Changing an antibody Fv against a bacterial mRNA interferase

The target is a bacterial mRNA interferase: MKRGDVYWINFDPPRGRRPTVVIQNDIGNEVSGTIIVAIITTALRGKSYPTDVVLPDGILPQKNSRVLAGTIITIKKEDLGDYETSLPPDIMEQIDSALRVSLALDD

The starting Fv, numbered sequentially along its heavy (H:) and light (L:) chains, with unprefixed residues belonging to the target: VH: EVQLVESGGGLVQPGGSLRLSCSASGFTFDGYKMHWVRQVPGKGLVWISFTNSDDDYIAYADSVRGRFIISRDNAKNTLYLEMNNLRGEDTAVYYCARLDPKDDDWGQGTLVTVSS VL: DIQLTQSPDSLAVSLGERATINCKSSQSLLLPGSKYSLLNWYQQRPGQPPRLLIHWASERTSGVPDRFSGSGFGTDFTLTITSLQAEDVAIYYCQQEYRGRLTFGQGTKLEIK

Computed backbone of the complex, before any changes:
């Protein structure tokens, strides 16, 4: 697995089954038993925040998806579901910018 | 090394049934969508079906919907295609494949011939 | 129902020359707000299974020689093979993956002249 890969995760209700994007660096992805991900949700079900990154239609089976740079989670590798796809580099750059804002890394 | 090995092809009469298997090794089989793609000899590739790792998101090409059933057994690292009510146009080499933006892996194919 | 139409259906090119294969999609494969399109190129040598050459229209996969390149966006795409070599005799397919669904072009057969 690599940074920018999208995996499905089965969370406990009420969150349920959701796609997530790997945001952990690839050294950690190789050697760690845990992975850091950002939640992906549909626009129809959530509030919009400045740190949300809207995913273009076509990249996922669902329409109106966005990455929540404010909702990052550490999970065990064994809890990852199936691989869906990988996000292109320019979309990952948008996610990187949103993470910097969310985590106050440029203050 | 990733390996995909198809088996179960052969000669069958129209209206008959056949079950293909694909044995997978060299990767975490239960973490990936798996596909069947077929190719009529001397013609192009045609996607047939995929299933996700949990068999809860499945799609079929219209030409096989209702006749073909994709399934998998993750404990055996095996993908299946049950083919029913076979027709002459189903004559093809059938490939098992993992298809994603970073990795593509294909088996050698197994020939299915539907002939009266 | 995204249709992919390749042209030409076949071509013959002398060793060391350039081959150009076109693919047209019935709808845009461009990811809005991105430079990437969801269009891939596959090579199938005689008697072998296909192999991925190019993904996202222009990105070579690992181990693919520099003489293979992809270009285009939206609905019109091109695979270019420079300095054609004997091992490049194959059928080439474009393939789309919009919303995780796959279709292939009809294929283009490349031969040595």
């Amino acid at each position: 697995m690599k940074r920018g890969d999208v995996y499905w995760i089965n969370f406990d209700p009420p969150r349920g089954r959701r796609p997530t994007v790997v945001i952990q660096n690839d050294i950690g992805n190789e050697v760690s038993g845990t992975i850091i991900v950002a939640i992906i949700t549909t626009a129809l079900r959530g509030k919009s925040y400045p740190t949300d990154v809207v995913l273009p239609d076509g990249i996922l089976p669902q329409k109106n998806s966005r990455v929540l740079a404010g909702t990052i989670i550490t999970i065990k590798k064994e809890d990852l579901g199936d691989y869906e796809t990988s996000l292109p580099p320019d979309i990952m750059e948008q996610i990187d910018s949103a993470l910097r804002v969310s985590l106050a890394l440029d203050d | 090394e990733v390996q995909l090995v198809e088996s179960g092809g052969g000669l069958v009469q129209p209206g008959g049934s056949l079950r293909l298997s694909c044995s997978a090794s060299g990767f975490t089989f239960d973490g990936y969508k798996m596909h069947w793609v077929r190719q009529v000899p001397g013609k192009g590739l045609v996607w047939i079906s995929f299933t996700n790792s949990d068999d809860d998101y499945i799609a079929y090409a219209d030409s096989v919907r209702g006749r073909f059933i994709i399934s998998r057994d993750n404990a055996k690292n095996t993908l299946y295609l049950e083919m029913n009510n076979l027709r002459g146009e189903d004559t093809a080499v059938y490939y098992c494949a993992r298809l994603d933006p970073k990795d593509d892996d294909w088996g050698q194919g197994t020939l299915v011939t539907v002939s009266s | 129902d995204i249709q992919l139409t390749q042209s030409p259906d076949s071509l013959a090119v002398s060793l060391g020359e350039r081959a150009t294969i076109n693919c047209k999609s019935s709808q845009s494969l461009l990811l809005p707000g991105s430079k990437y399109s969801l269009l891939n190129w596959y090579q199938q040598r005689p008697g072998q299974p296909p192999r991925l050459l190019i993904h996202w229209a222009s990105e070579r996969t690992s181990g693919v020689p520099d003489r293979f390149s992809g270009s285009g966006f939206g609905t019109d795409f091109t695979l270019t093979i420079t300095s054609l070599q004997a091992e490049d005799v194959a059928i080439y397919y474009c393939q789309q993956e919009y919303r995780g669904r796959l279709t292939f072009g009809q294929g283009t057969k490349l031969e040595i002249k």

Every structure and binding outcome here is a computational prediction, not a measurement.

How would you characterise the impact of L:Arg99Gly on the bound state?

Result: It is predicted to be destabilised, so the starting design remains the current lead. In CDR-L3, arginine lies against Gly58, Pro61 and Lys63 and hydrogen-bonds to the Pro61 backbone. Glycine keeps only the backbone-to-backbone bond with Gly58, suggesting that the long side chain matters.

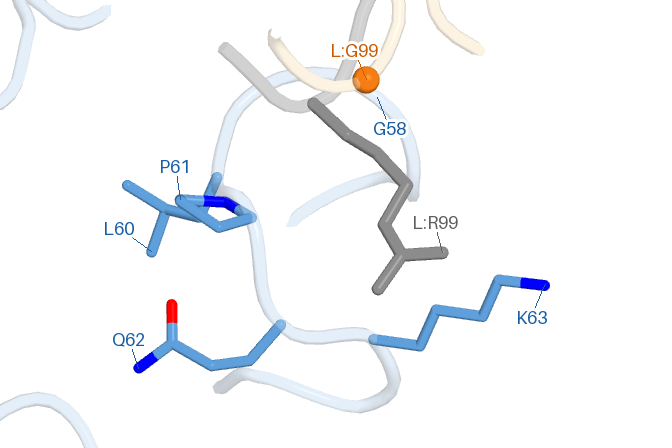
L:Arg99Gly near Gly58, Pro61 and Lys63, with the old side chain gray, the new orange and target residues blue. In every panel, a dashed line is a polar contact in that particular model; some don't hold up in repeat predictions, and the text doesn't count them.

Do L:Leu31Ile and L:Leu38Ile together strengthen or weaken the complex?

Result: They are predicted to weaken it greatly, and no reliable pose emerges. Both CDR-L1 leucines touch Gly58 and Ile59, and L:Leu31 also reaches Pro56 and Pro88. Isoleucine is equally hydrophobic but branches nearer the backbone, so shape may matter here.

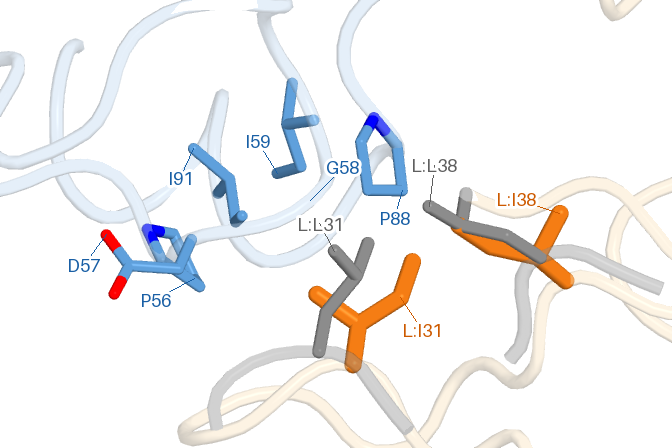
L:Leu31Ile and L:Leu38Ile beside Pro56, Gly58, Ile59 and Pro88.

Would H:Asp54Val with L:Leu31His strengthen the binder's grip?

Result: No, the predicted grip is far weaker, with no dependable pose. H:Asp54 in CDR-H2 only grazes Asn10, whereas L:Leu31 covers a nonpolar patch. Polar histidine may suit that patch poorly, though the changes are not separated.

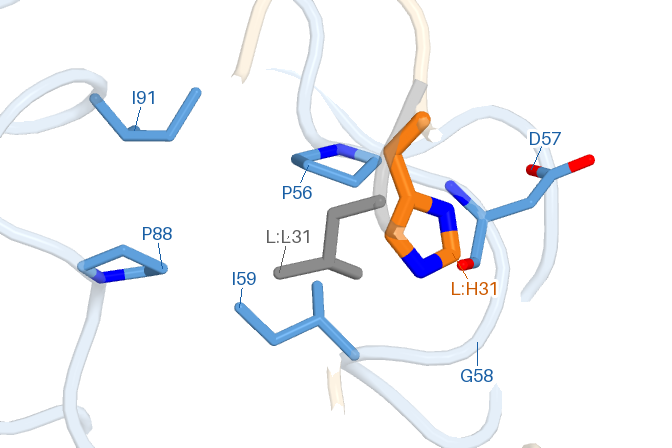
L:Leu31His near Pro56, Ile59 and Pro88.

What would you expect L:Arg99Asp to do to binding strength, if anything?

Result: It is predicted to weaken it sharply, leaving the pose uncertain. An acid might seem a better neighbour for Lys63, but aspartate, like glycine, lacks arginine's reach across Gly58 and Pro61. Nearby Asp57 might also repel it.

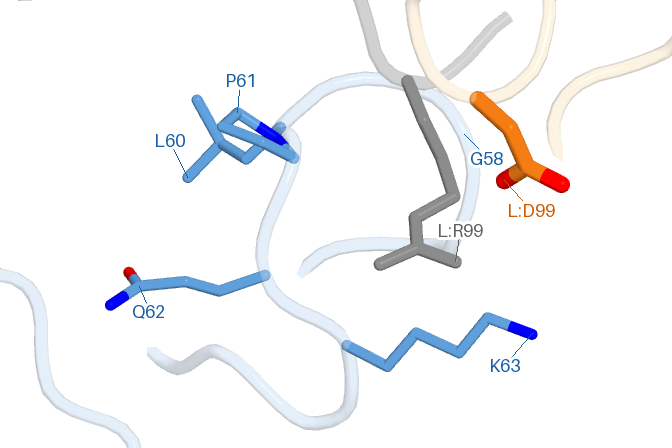
L:Arg99Asp near Gly58, Pro61 and Lys63.

Would a mutant with H:Gly31Lys and H:Ser53Gly bind more weakly or strongly than the current lead?

Result: More strongly, by prediction, and it becomes the current lead. In CDR-H1, lysine retains glycine's backbone bond to Tyr83 and adds hydrogen bonds to the Leu80 and Gly81 backbones. In CDR-H2, serine scarcely met Asp82, but glycine's backbone bonds to it. H:Asn52 also bonds to Asp82, and H:Asp54 gains a salt bridge with Arg17. Either change could be responsible.

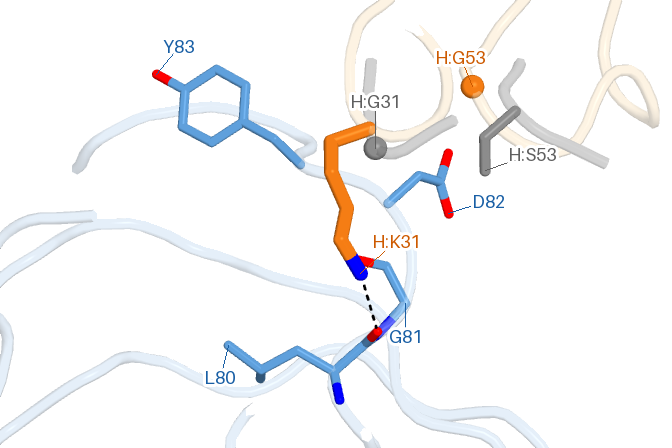
H:Gly31Lys and H:Ser53Gly alongside Leu80, Gly81, Asp82 and Tyr83.

How do H:Asn52Asp and L:Ser34Arg affect the bound state?

Result: It is predicted to be heavily destabilised, with no trustworthy pose. H:Asn52 hydrogen-bonds to Asp82, which an aspartate could repel. L:Ser34 in CDR-L1 bonds to Asp90 and touches Ile91, where arginine may be too large despite its complementary charge.

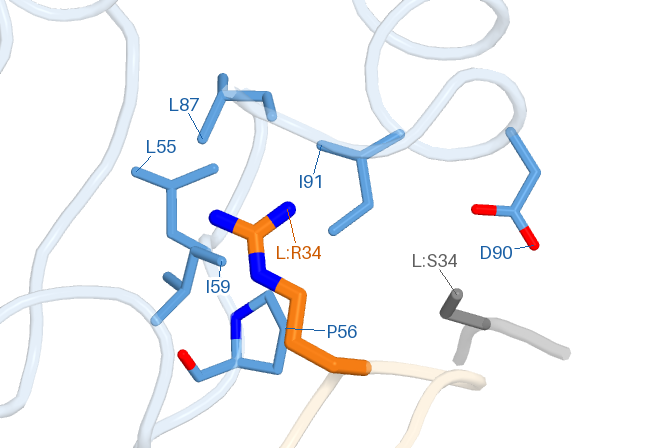
L:Ser34Arg near Asp90 and Ile91, with the mutant overlaid on the earlier design's pose.

Do L:Gly33His and L:Leu38Tyr strengthen or weaken the complex?

Result: They weaken the modelled complex substantially. Histidine preserves glycine's backbone bond from CDR-L1 to Gln94. Tyrosine keeps leucine's contact with Ile59, leaves Gly58, reaches Pro88 and bonds to the Ser86 backbone. Elsewhere, H:Lys31 loses Gly81 and L:Tyr98 loses Asp57. The added bulk may shift the fit, but the contacts do not clearly explain so large a drop.

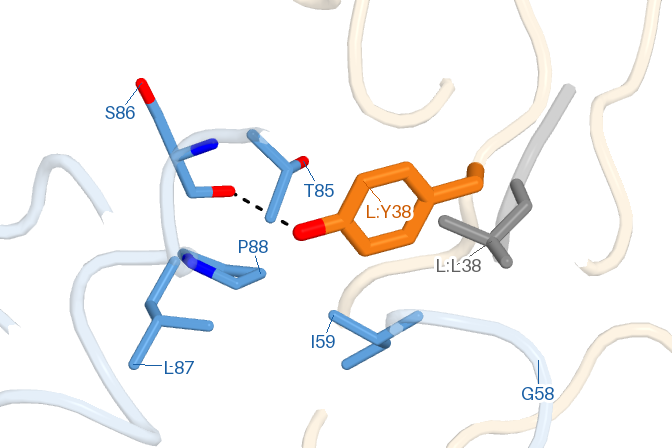
L:Leu38Tyr among Gly58, Ile59, Ser86 and Pro88.

Would H:Gly53Ser with L:Leu38Arg tighten the grip on the target?

Result: No, the computed grip is weaker. The restored serine still bonds to Asp82, while arginine trades leucine's packing against Gly58 and Ile59 for a bond to the Gly58 backbone. The H:Lys33–Glu84 and H:Asp54–Arg17 salt bridges disappear, as does the H:Asn52–Asp82 bond. Losses on both chains probably contribute.

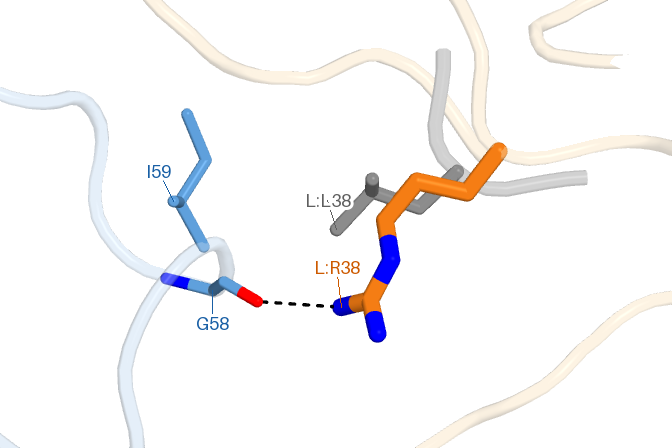
L:Leu38Arg beside Gly58 and Ile59.

What, if anything, would you expect from L:Ser34Leu?

Result: Much weaker predicted binding. Leucine touches Asp90 and Ile91 but cannot replace serine's hydrogen bond to Asp90. L:Gly33 also loses Gln94, L:Leu38 loses Ile59, and L:Arg99 stops packing against Pro61. Together with the arginine mutant, this suggests that the position needs a small polar side chain.

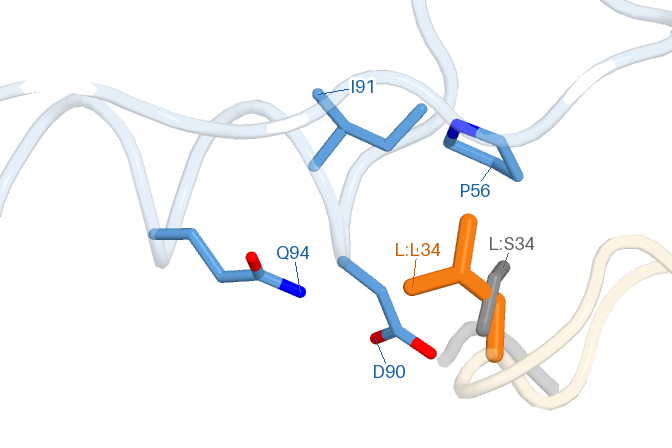
L:Ser34Leu near Asp90, Ile91 and Gln94.

Would the mutant carrying H:Lys33Phe and L:Leu38Arg be a weaker or stronger binder than the current lead?

Result: Far weaker, by prediction, and it has no convincing pose. Phenylalanine cannot form the salt bridge from CDR-H1 to Glu84, and arginine again brings charge to the nonpolar Gly58–Ile59 surface. Either could do harm.

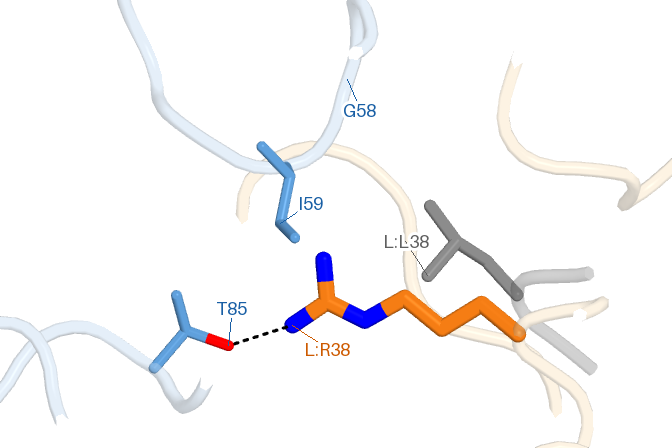
L:Leu38Arg near Gly58, Ile59 and Thr85.

What is the impact of H:Lys31Asp and L:Gly100Ser on the bound state?

Result: The prediction is a large destabilisation. Aspartate keeps the backbone bond to Tyr83 but loses lysine's bonds to Leu80 and Gly81, plausibly because it cannot donate hydrogen bonds to their carbonyls. In CDR-L3, glycine only brushed Gly58, whereas serine bonds to Glu84. That new bond does not rescue the pair.

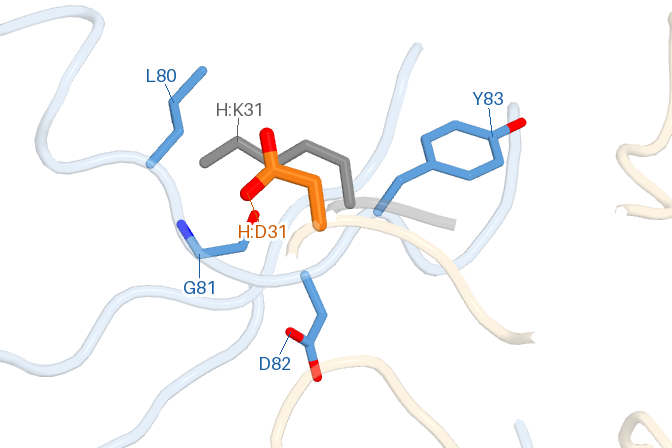
H:Lys31Asp beside Leu80, Gly81, Asp82 and Tyr83.

Does L:Tyr98Trp strengthen or weaken the complex?

Result: It is predicted to strengthen it, and this mutant becomes the current lead. Both CDR-L3 rings rest on Asp57 and Gly58, and the broader tryptophan may cover that loop better. L:Leu31 regains contact with Gly58, although L:Gly33 loses Gln94 and L:Ser34 loses Ile91.

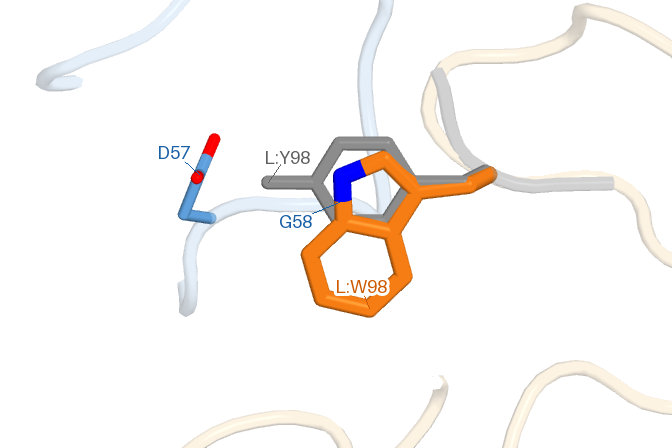
L:Tyr98Trp against Asp57 and Gly58.

Would H:Asp54Tyr with H:Pro101Tyr improve the grip?

Result: No, predicted binding stays roughly level, and the current lead stands. H:Tyr54 gives up the Arg17 salt bridge but escapes like-charge proximity to Asp82, bonding to it through the backbone and packing against Asn10 and Arg17. In CDR-H3, H:Tyr101 exchanges proline's contacts with Tyr83 and Thr85 for Ser86. Gains and losses may cancel.

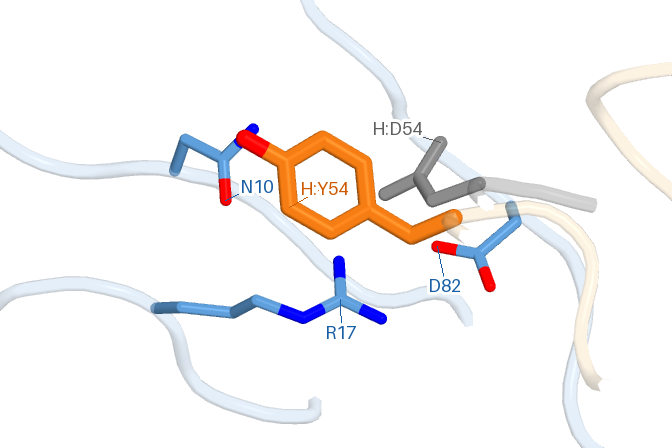
H:Asp54Tyr among Asn10, Arg17 and Asp82.

What would you expect H:Asp56Thr and L:Pro32Val to do to binding?

Result: They are predicted to strengthen it, making this mutant the current lead. Position H:56 in CDR-H2 hardly touches Arg17 with either residue, and valine in CDR-L1 meets Pro56 less than proline did. L:Gly33 recovers Gln94 and L:Ser34 recovers Ile91, while H:Asn52 loses Asp82 and L:Leu31 loses Gly58. Removing proline may let the loop settle, but direct contacts do not explain the gain.

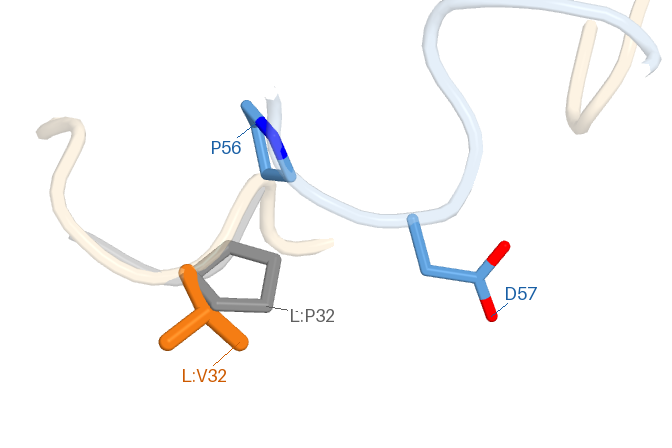
L:Pro32Val near Pro56 and Asp57.

Would the H:Asp100Leu mutant bind more weakly or strongly than the current lead?

Result: Neither; the predictions are about equal, so the change is not kept. Both side chains pack against Tyr83 from CDR-H3, suggesting that this contact does not depend on charge.

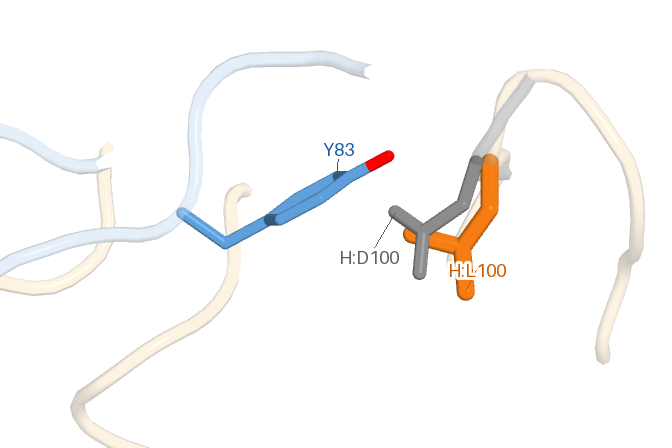
H:Asp100Leu against Tyr83.

How would you characterise the effect of H:Lys33Arg on the bound state?

Result: Its predicted stability is essentially unaltered, and the current lead stays. Arginine preserves lysine's salt bridge with Glu84, so either positive side chain appears to serve. H:Asn52 regains Asp82 while H:Asp54 loses its bridge to Arg17.

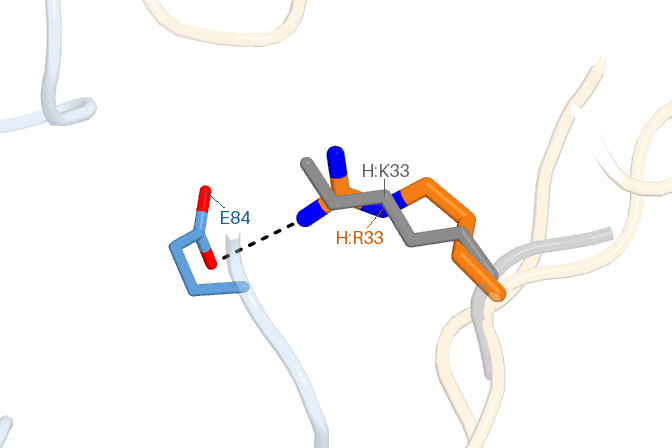
H:Lys33Arg beside Glu84.

The best design carries H:Gly31Lys, H:Ser53Gly, H:Asp56Thr, L:Pro32Val and L:Tyr98Trp. It has a confidently modelled interface and is predicted to bind far better than the start: VH: EVQLVESGGGLVQPGGSLRLSCSASGFTFDKYKMHWVRQVPGKGLVWISFTNGDDTYIAYADSVRGRFIISRDNAKNTLYLEMNNLRGEDTAVYYCARLDPKDDDWGQGTLVTVSS VL: DIQLTQSPDSLAVSLGERATINCKSSQSLLLVGSKYSLLNWYQQRPGQPPRLLIHWASERTSGVPDRFSGSGFGTDFTLTITSLQAEDVAIYYCQQEWRGRLTFGQGTKLEIK

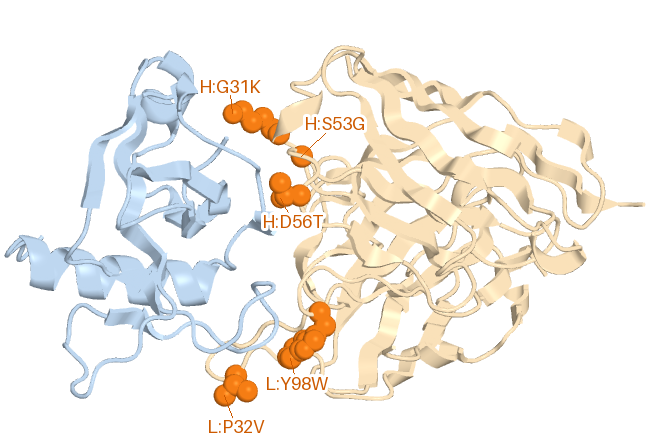
The final complex, with the target pale blue, the binder pale orange and side chains differing from the start as orange spheres.

Against this target, the predictions favor a light chain that covers the Pro56–Pro61 loop and the Ser86–Pro89 stretch. That means leucines at L:31 and L:38, tryptophan at L:98, and the aromatic L:Tyr36 and L:Trp56, which were never varied. L:99 suits a long arginine, which finally also forms a salt bridge with Asp57, and L:34 suits a small hydrogen-bonding serine facing Asp90.

On the heavy chain, they favor lysine at H:31 for the Leu80 backbone, introduced together with glycine at H:53, and a positive charge at H:33 for Glu84. Positions H:54, H:100 and H:101 appear more tolerant. The predictions discourage shortening L:Arg99 or enlarging L:Ser34 and, on evidence from paired changes only, replacing either leucine, removing the H:33 charge, or placing acids at H:31 or H:52.